# Mutating a minibinder against an O-methyltransferase family protein

The target was an O-methyltransferase family protein, possibly a single domain of it.

Target sequence: MAFDSISETIDPHQGIVAASTALGFAMNADVLTASLLRTLARSKPGGTFLELGTGTGLSTAWLLDGMDQHSTLISVDNDPACQAIAEQFLGHDERLTLVCQDGTEWIEANPGAFDFIFADTWAGKYLQLDETLAMLKLGGLYVIDDMLPQPNWPDGHDTKAEQLVAHLENRDDIVLTKLAWSTGLIIATKKD

Starting binder sequence: MSIYKELREPLLEIEPELVRAWQETDDKEVKKALKKLIAIVGAINMELKELEEEEEEEEEEEQ

Here is the predicted structure of the unmutated complex.
Amino acid sequence: MAFDSISETIDPHQGIVAASTALGFAMNADVLTASLLRTLARSKPGGTFLELGTGTGLSTAWLLDGMDQHSTLISVDNDPACQAIAEQFLGHDERLTLVCQDGTEWIEANPGAFDFIFADTWAGKYLQLDETLAMLKLGGLYVIDDMLPQPNWPDGHDTKAEQLVAHLENRDDIVLTKLAWSTGLIIATKKD
Amino acid sequence: MSIYKELREPLLEIEPELVRAWQETDDKEVKKALKKLIAIVGAINMELKELEEEEEEEEEEEQ
């Protein structure tokens, strides 16, 4: 029995993957990460969700599948070609708003409050981490992926990942767990 | 200040207000309109940002 095997899928998954391939976009979250996001999203009934880094909408689709009918998701990406694919497959979902904007500018301008933040880009992860965590409601979840070495990491990226982990572990307003799931994840919860 | 930057400033100010209104309203038609408006604002903002960056590159090349 393999625990790192996902047999379930969701309706838009294959279409988004095919469109991503046609665009040449290779940075979708894998299905292991997507499944975890869906499960965690279900824990926030009526929740306000933020995704930094829409890509073509793969993780977005799995987040939506986990969310209930009263939840909302804002998903931000600066790439209009990628967002057009997400709009094609997911734009009908009234719980979702796609924002085409630079992530660092969005974080600076949007002092919202969220129950769940998935940071899948540099903004909200390696940039403006403190500002992003300040948007997290008490008891809210901050989730990041790609925390274990990957073949496509540029030189020095492992140092940036280690520094990010050290920063998060040194905070006194969150508790976190590092997971060897998929590409390496961190799940953090705002406690103060 | 670049004209593109001046045009972007009010878009950056209004966008969080539109998003908050979208999250808070339970009127389906208002929510649908706000979702479209947010998309329009984002597209305009990204186009103006690209034009601002091109203007800066041209000024540096003319040095």

All structures were predicted, and every binding outcome was inferred from them rather than measured.

## 1. Q23L

Q23, in the binder's first helix, hydrogen-bonded to target T72 and rested against I74. The leucine candidate scored above the starting design and became the reference. L23 gave up the hydrogen bond but kept I74, suggesting that a nonpolar partner for that isoleucine mattered more.

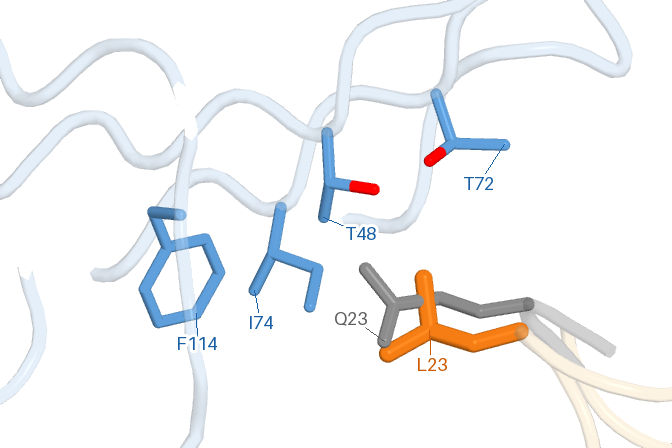
Q23L beside target T48, T72, I74 and F114, with the old side chain gray, the new one orange and target residues blue. Dashes in these pictures mark polar contacts in a single prediction; the discussion ignores those that don't recur across predictions.

## 2. R8P

R8, also in the first helix, formed a salt bridge with target E105. With proline, predicted affinity fell sharply. The binder could not be placed reliably, probably because proline both removes the charge and disrupts helical hydrogen bonding.

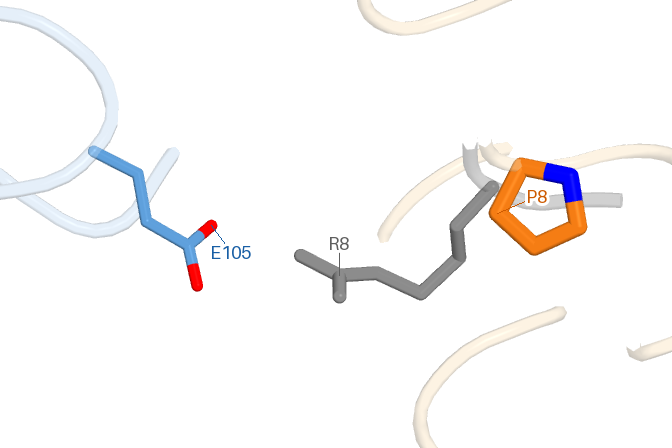
R8P beside target E105.

## 3. I38T, N45S and K49Y

In the binder's second helix, I38 lay against target T97, N45 grazed C100 and Q101, and K49 formed salt bridges with D102 and E105. The candidate scored far below the reference. T38 still met T97, but S45 and Y49 had no lasting partners. Binder E15 gained target V99, while M46 lost Q101. The missing salt bridges were a plausible cause, though no mutation was isolated here.

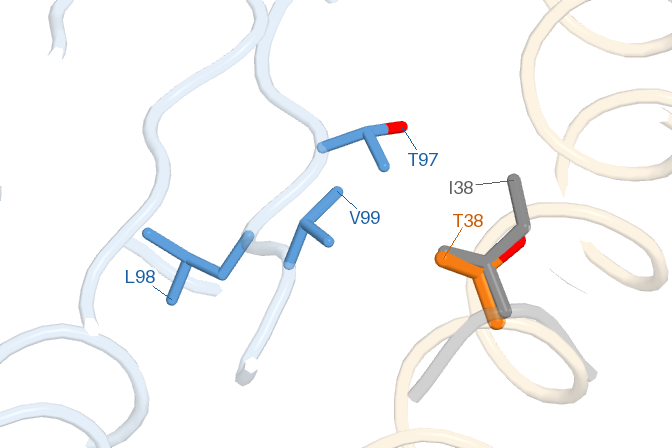
I38T beside target T97, L98 and V99.

## 4. P16V, K31M and K32G

Binder P16 touched target A109, K31 had no persistent contact, and K32 paired with target E94. Together, the mutations were predicted to destabilize the complex severely. No dependable binding arrangement emerged. Glycine may have loosened the second helix while removing a salt bridge, but the other mutations could also have contributed.

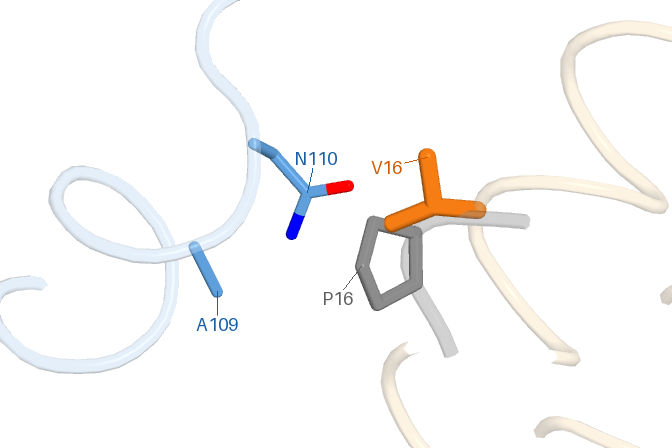
P16V, superimposed on the reference pose, beside target A109 and N110.

## 5. K49N

This mutation replaced only the lysine bridging target D102 and E105. Predicted affinity fell steeply. The shorter, neutral N49 made no stable contact. As with the earlier tyrosine, this acidic patch appeared to need the positive charge that had been removed.

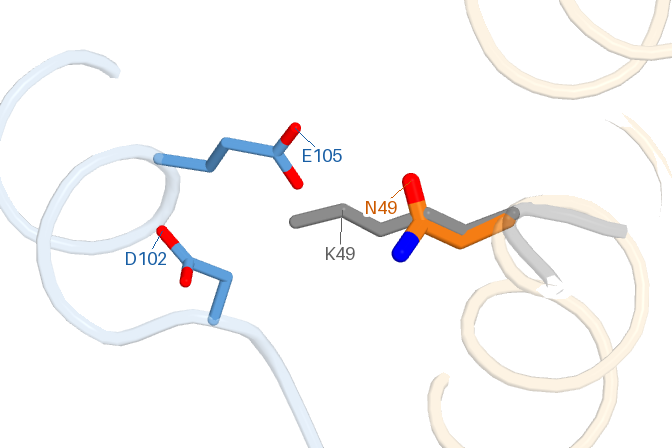
K49N beside target D102 and E105.

## 6. A39L

A39, in the binder's second helix, had no consistent contact with the target. Leucine was predicted to stabilize the complex and was carried forward. L39 reached target E87 and L98, probably covering surface that alanine was too small to reach. Binder I38 shifted from target T97 to V99, and binder W22 lost a hydrogen bond to T97.

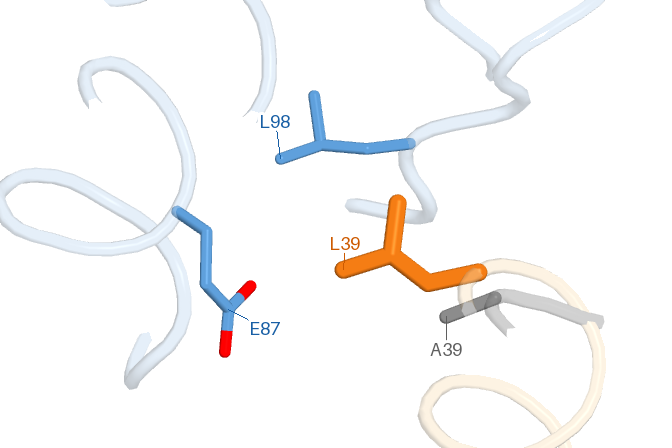
A39L beside target E87 and L98.

## 7. P16A

In the new reference, binder P16 only brushed target A109 and N110. The alanine candidate scored about level and was not kept. A16 settled against A109, binder L12 and W22 gained target Q101 and I74 respectively, and L39 lost L98. These small shifts may have offset one another.

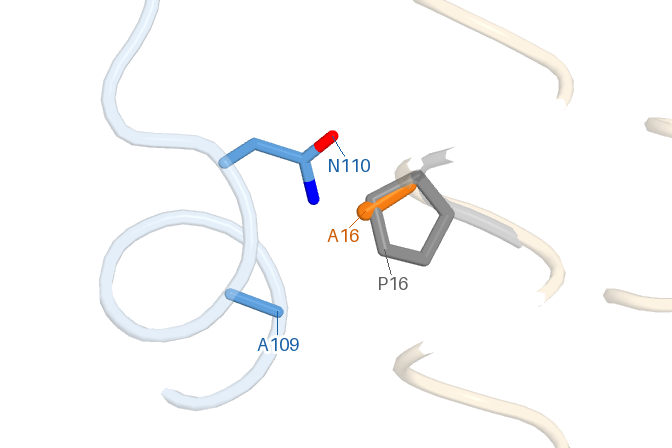
P16A beside target A109 and N110.

## 8. V19Q, V30L and N45D

V19, in the binder's first helix, sat against target I74 and W106. In the second, V30 had no regular partner and N45 skimmed target Q101. This combination scored far below the reference. Q19 contacted target V99 and W106, hydrogen-bonding to the latter, and L30 remained unengaged. D45 brought a negative charge close to target E105, so repulsion was a likely explanation.

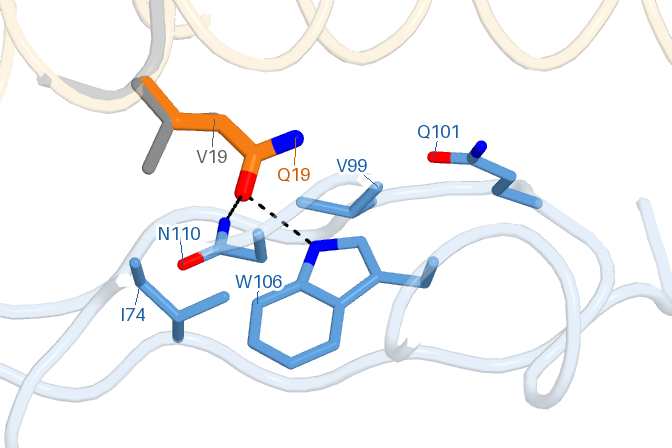
V19Q among target I74, V99, Q101, W106 and N110.

## 9. L12I

L12, in the binder's first helix, made glancing contact with target Q101 and E105. Isoleucine left predicted affinity essentially unchanged, and the reference stood. I12 touched the same residues just as lightly, while binder E15 gained target V99. Such a loose contact probably depended little on side-chain branching.

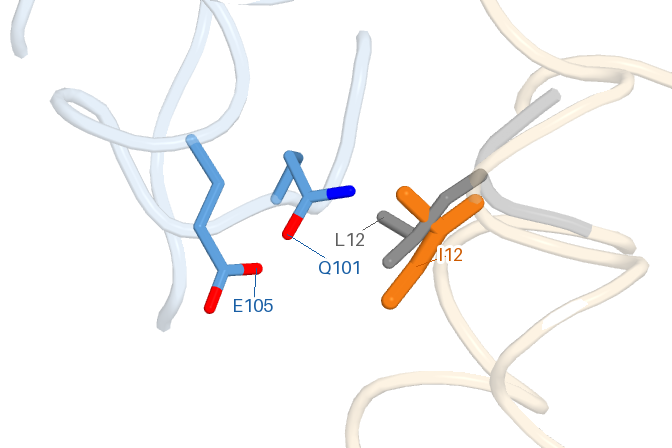
L12I beside target Q101 and E105.

## 10. V19R, M46I and K49G

Binder V19 touched target I74 and W106, M46 lay across N78, C100 and Q101, and K49 paired with D102 and E105. A large fall in predicted affinity followed the triple mutation. The binder's placement was too uncertain to assign contacts. Losing K49 may have sufficed, given K49N, though the other changes could have added to the damage.

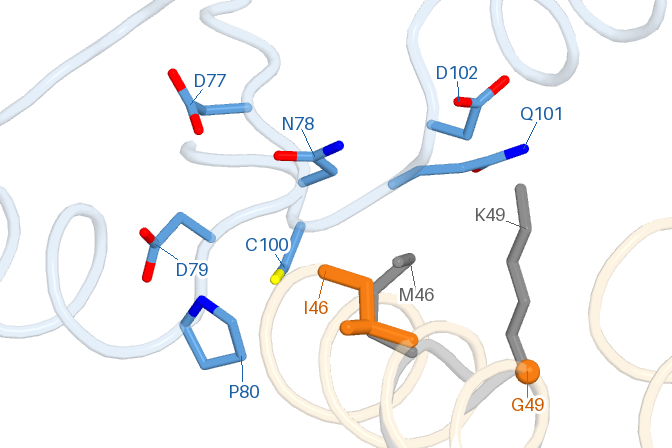
M46I and K49G, superimposed on the reference pose, near target N78, C100, Q101 and D102.

## 11. K35R

K35, in the binder's second helix, hydrogen-bonded to the target backbone at G91, D93 and L96. Arginine scored on a par with the reference and was not adopted. R35 kept the L96 bond, leaned on G91 and T97, and formed a salt bridge with E87. The new interactions seemed to compensate for the lost backbone bonds.

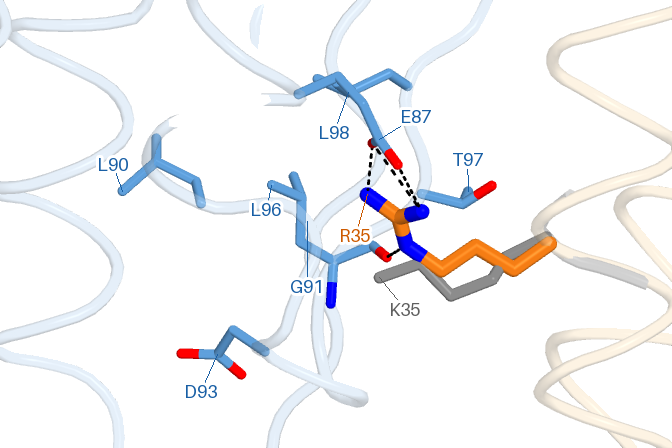
K35R near target E87, G91, D93, L96 and T97.

## 12. R8L, E15R and L23D

Along the binder's first helix, R8 paired with target E105, E15 lightly touched V99, C100, Q101 and W106, and L23 met I74. The mutations were predicted to destabilize the complex greatly. No reliable pose was found. Removing the salt bridge and putting a carboxylate beside nonpolar I74 were both plausible causes, and neither could be separated from the charge reversal at position 15.

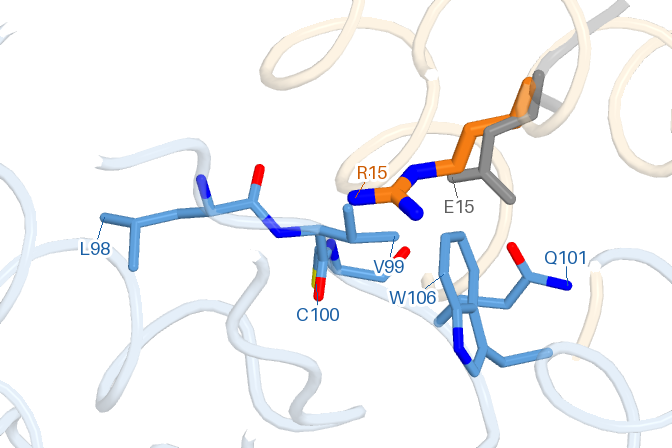
E15R, superimposed on the reference pose, near target L98, V99, C100, Q101 and W106.

## 13. P16A, V19Q and A43I

Binder P16 grazed target A109 and N110, V19 rested on I74 and W106, and A43, in the second helix, just reached C100. Predicted affinity rose, and this candidate became the reference.

A16 remained a light contact, Q19 met V99 and hydrogen-bonded to W106, and I43 packed against C100. Binder L12 also closed onto target Q101 and E105, and W22 gained L73. P16A alone had been neutral, so the added bulk at 43, the hydrogen bond at 19, or the combination probably helped. Q19 was evidently tolerable here, which pointed toward the other mutations in candidate 8.

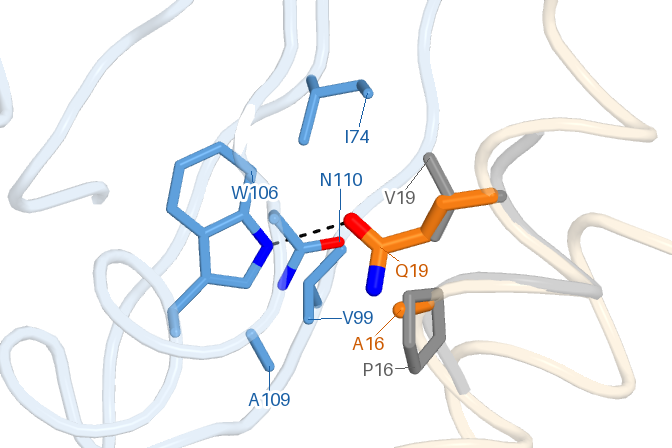
V19Q and P16A near target I74, V99, W106, A109 and N110.

## 14. I38H

Binder I38 sat against V99 on a target strand. The histidine candidate scored far below the reference. It yielded no trustworthy pose, perhaps because a broad, polar ring fitted poorly where an aliphatic side chain had met valine.

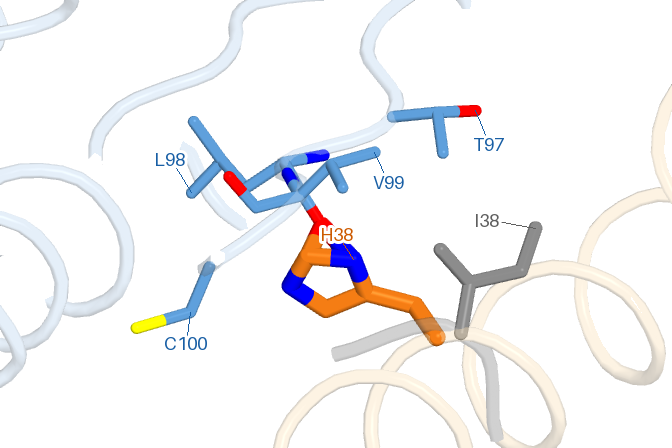
I38H beside target T97, L98, V99 and C100.

## 15. K28R

K28, early in the binder's second helix, formed a salt bridge with target E94. Predicted affinity held steady with arginine, so lysine stayed. R28 preserved the bridge and added packing against E94, suggesting that charge mattered more than shape.

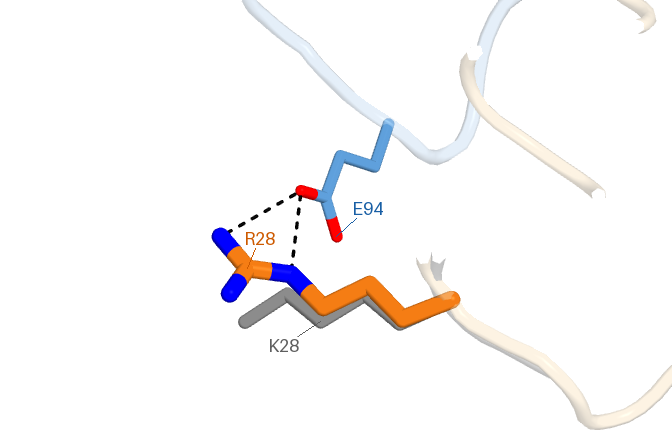
K28R beside target E94.

## 16. V30L

Binder V30 had no sustained target contact. Leucine scored about the same and was not retained. L30 likewise found no partner, although binder L12 lost its packing against target E105. This neutrality, albeit on a later reference, left N45D as the likeliest source of the fall in candidate 8.

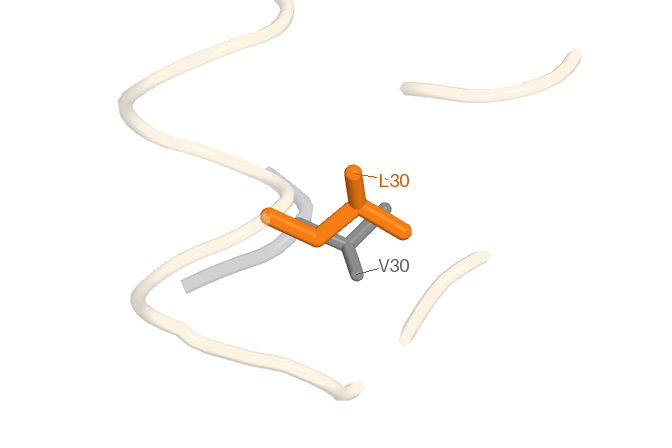
V30L, with no target residue near enough to be drawn.

## 17. L12I, K28R and K32R

Binder L12 lay against target Q101 and E105, while K28 paired with target E94 and K32 only brushed it. The mutations were predicted to leave the complex about as stable, and the reference was kept. Both arginines formed salt bridges with E94, but I12 merely skimmed Q101, E105 and A109. The extra bridge may have balanced the looser packing, or neither mattered much.

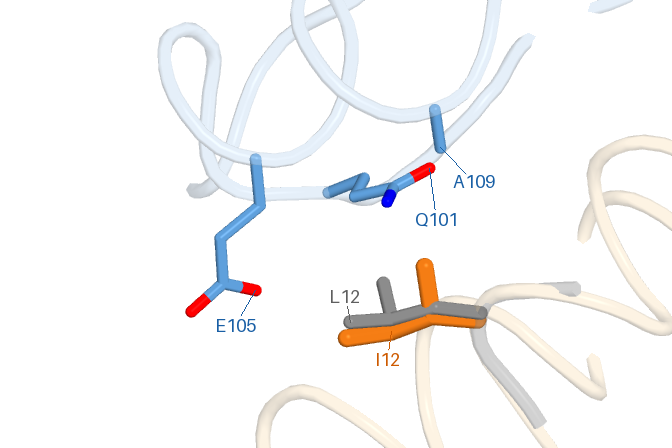
L12I beside target Q101, E105 and A109.

## The final design and what the predictions favored

Candidate 13 was the best overall. It carried P16A, V19Q, Q23L, A39L and A43I, scored far above the starting design, and had a confidently predicted interface.

Final binder sequence: MSIYKELREPLLEIEAELQRAWLETDDKEVKKALKKLILIVGIINMELKELEEEEEEEEEEEQ

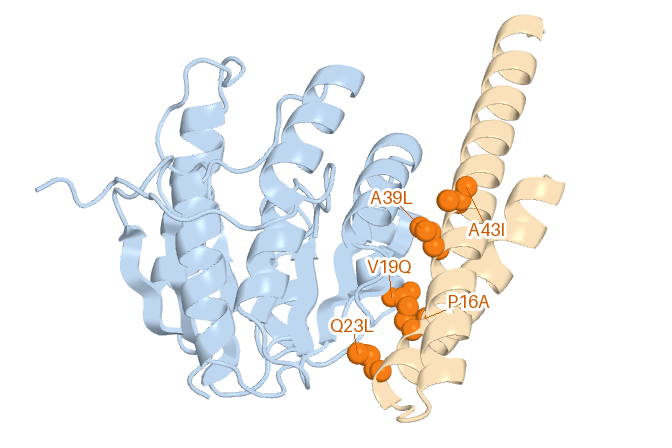
The final complex, with the target pale blue, the binder pale orange and side chains that differ from the start as orange spheres.

The predictions favored nonpolar binder side chains over the target's strands: L23 on I74, I38 on V99, L39 on L98, and I43 and M46 around C100. Of these, only the two leucines were individually shown to improve the design. Binder W22, never mutated, spread its ring across target T72–I74 and R95–T97. Polar residues fitted where they had hydrogen-bond partners, as binder Q19 did with W106 and E15 with Q101.

Around this packing, the models preferred long, positive side chains. Binder K49 near target E105 had the clearest support. R8 shared that partner, although its replacements were confounded by proline or accompanying mutations. Lysine and arginine served about equally at binder position 28, facing target E94, and at 35, facing the target backbone. Positions 12 and 30 tolerated conservative swaps.

The predictions argued against removing the charge at binder position 49, or placing proline at 8 or histidine at 38. Less directly, they disfavored aspartate at 23 or 45 and glycine within the second helix.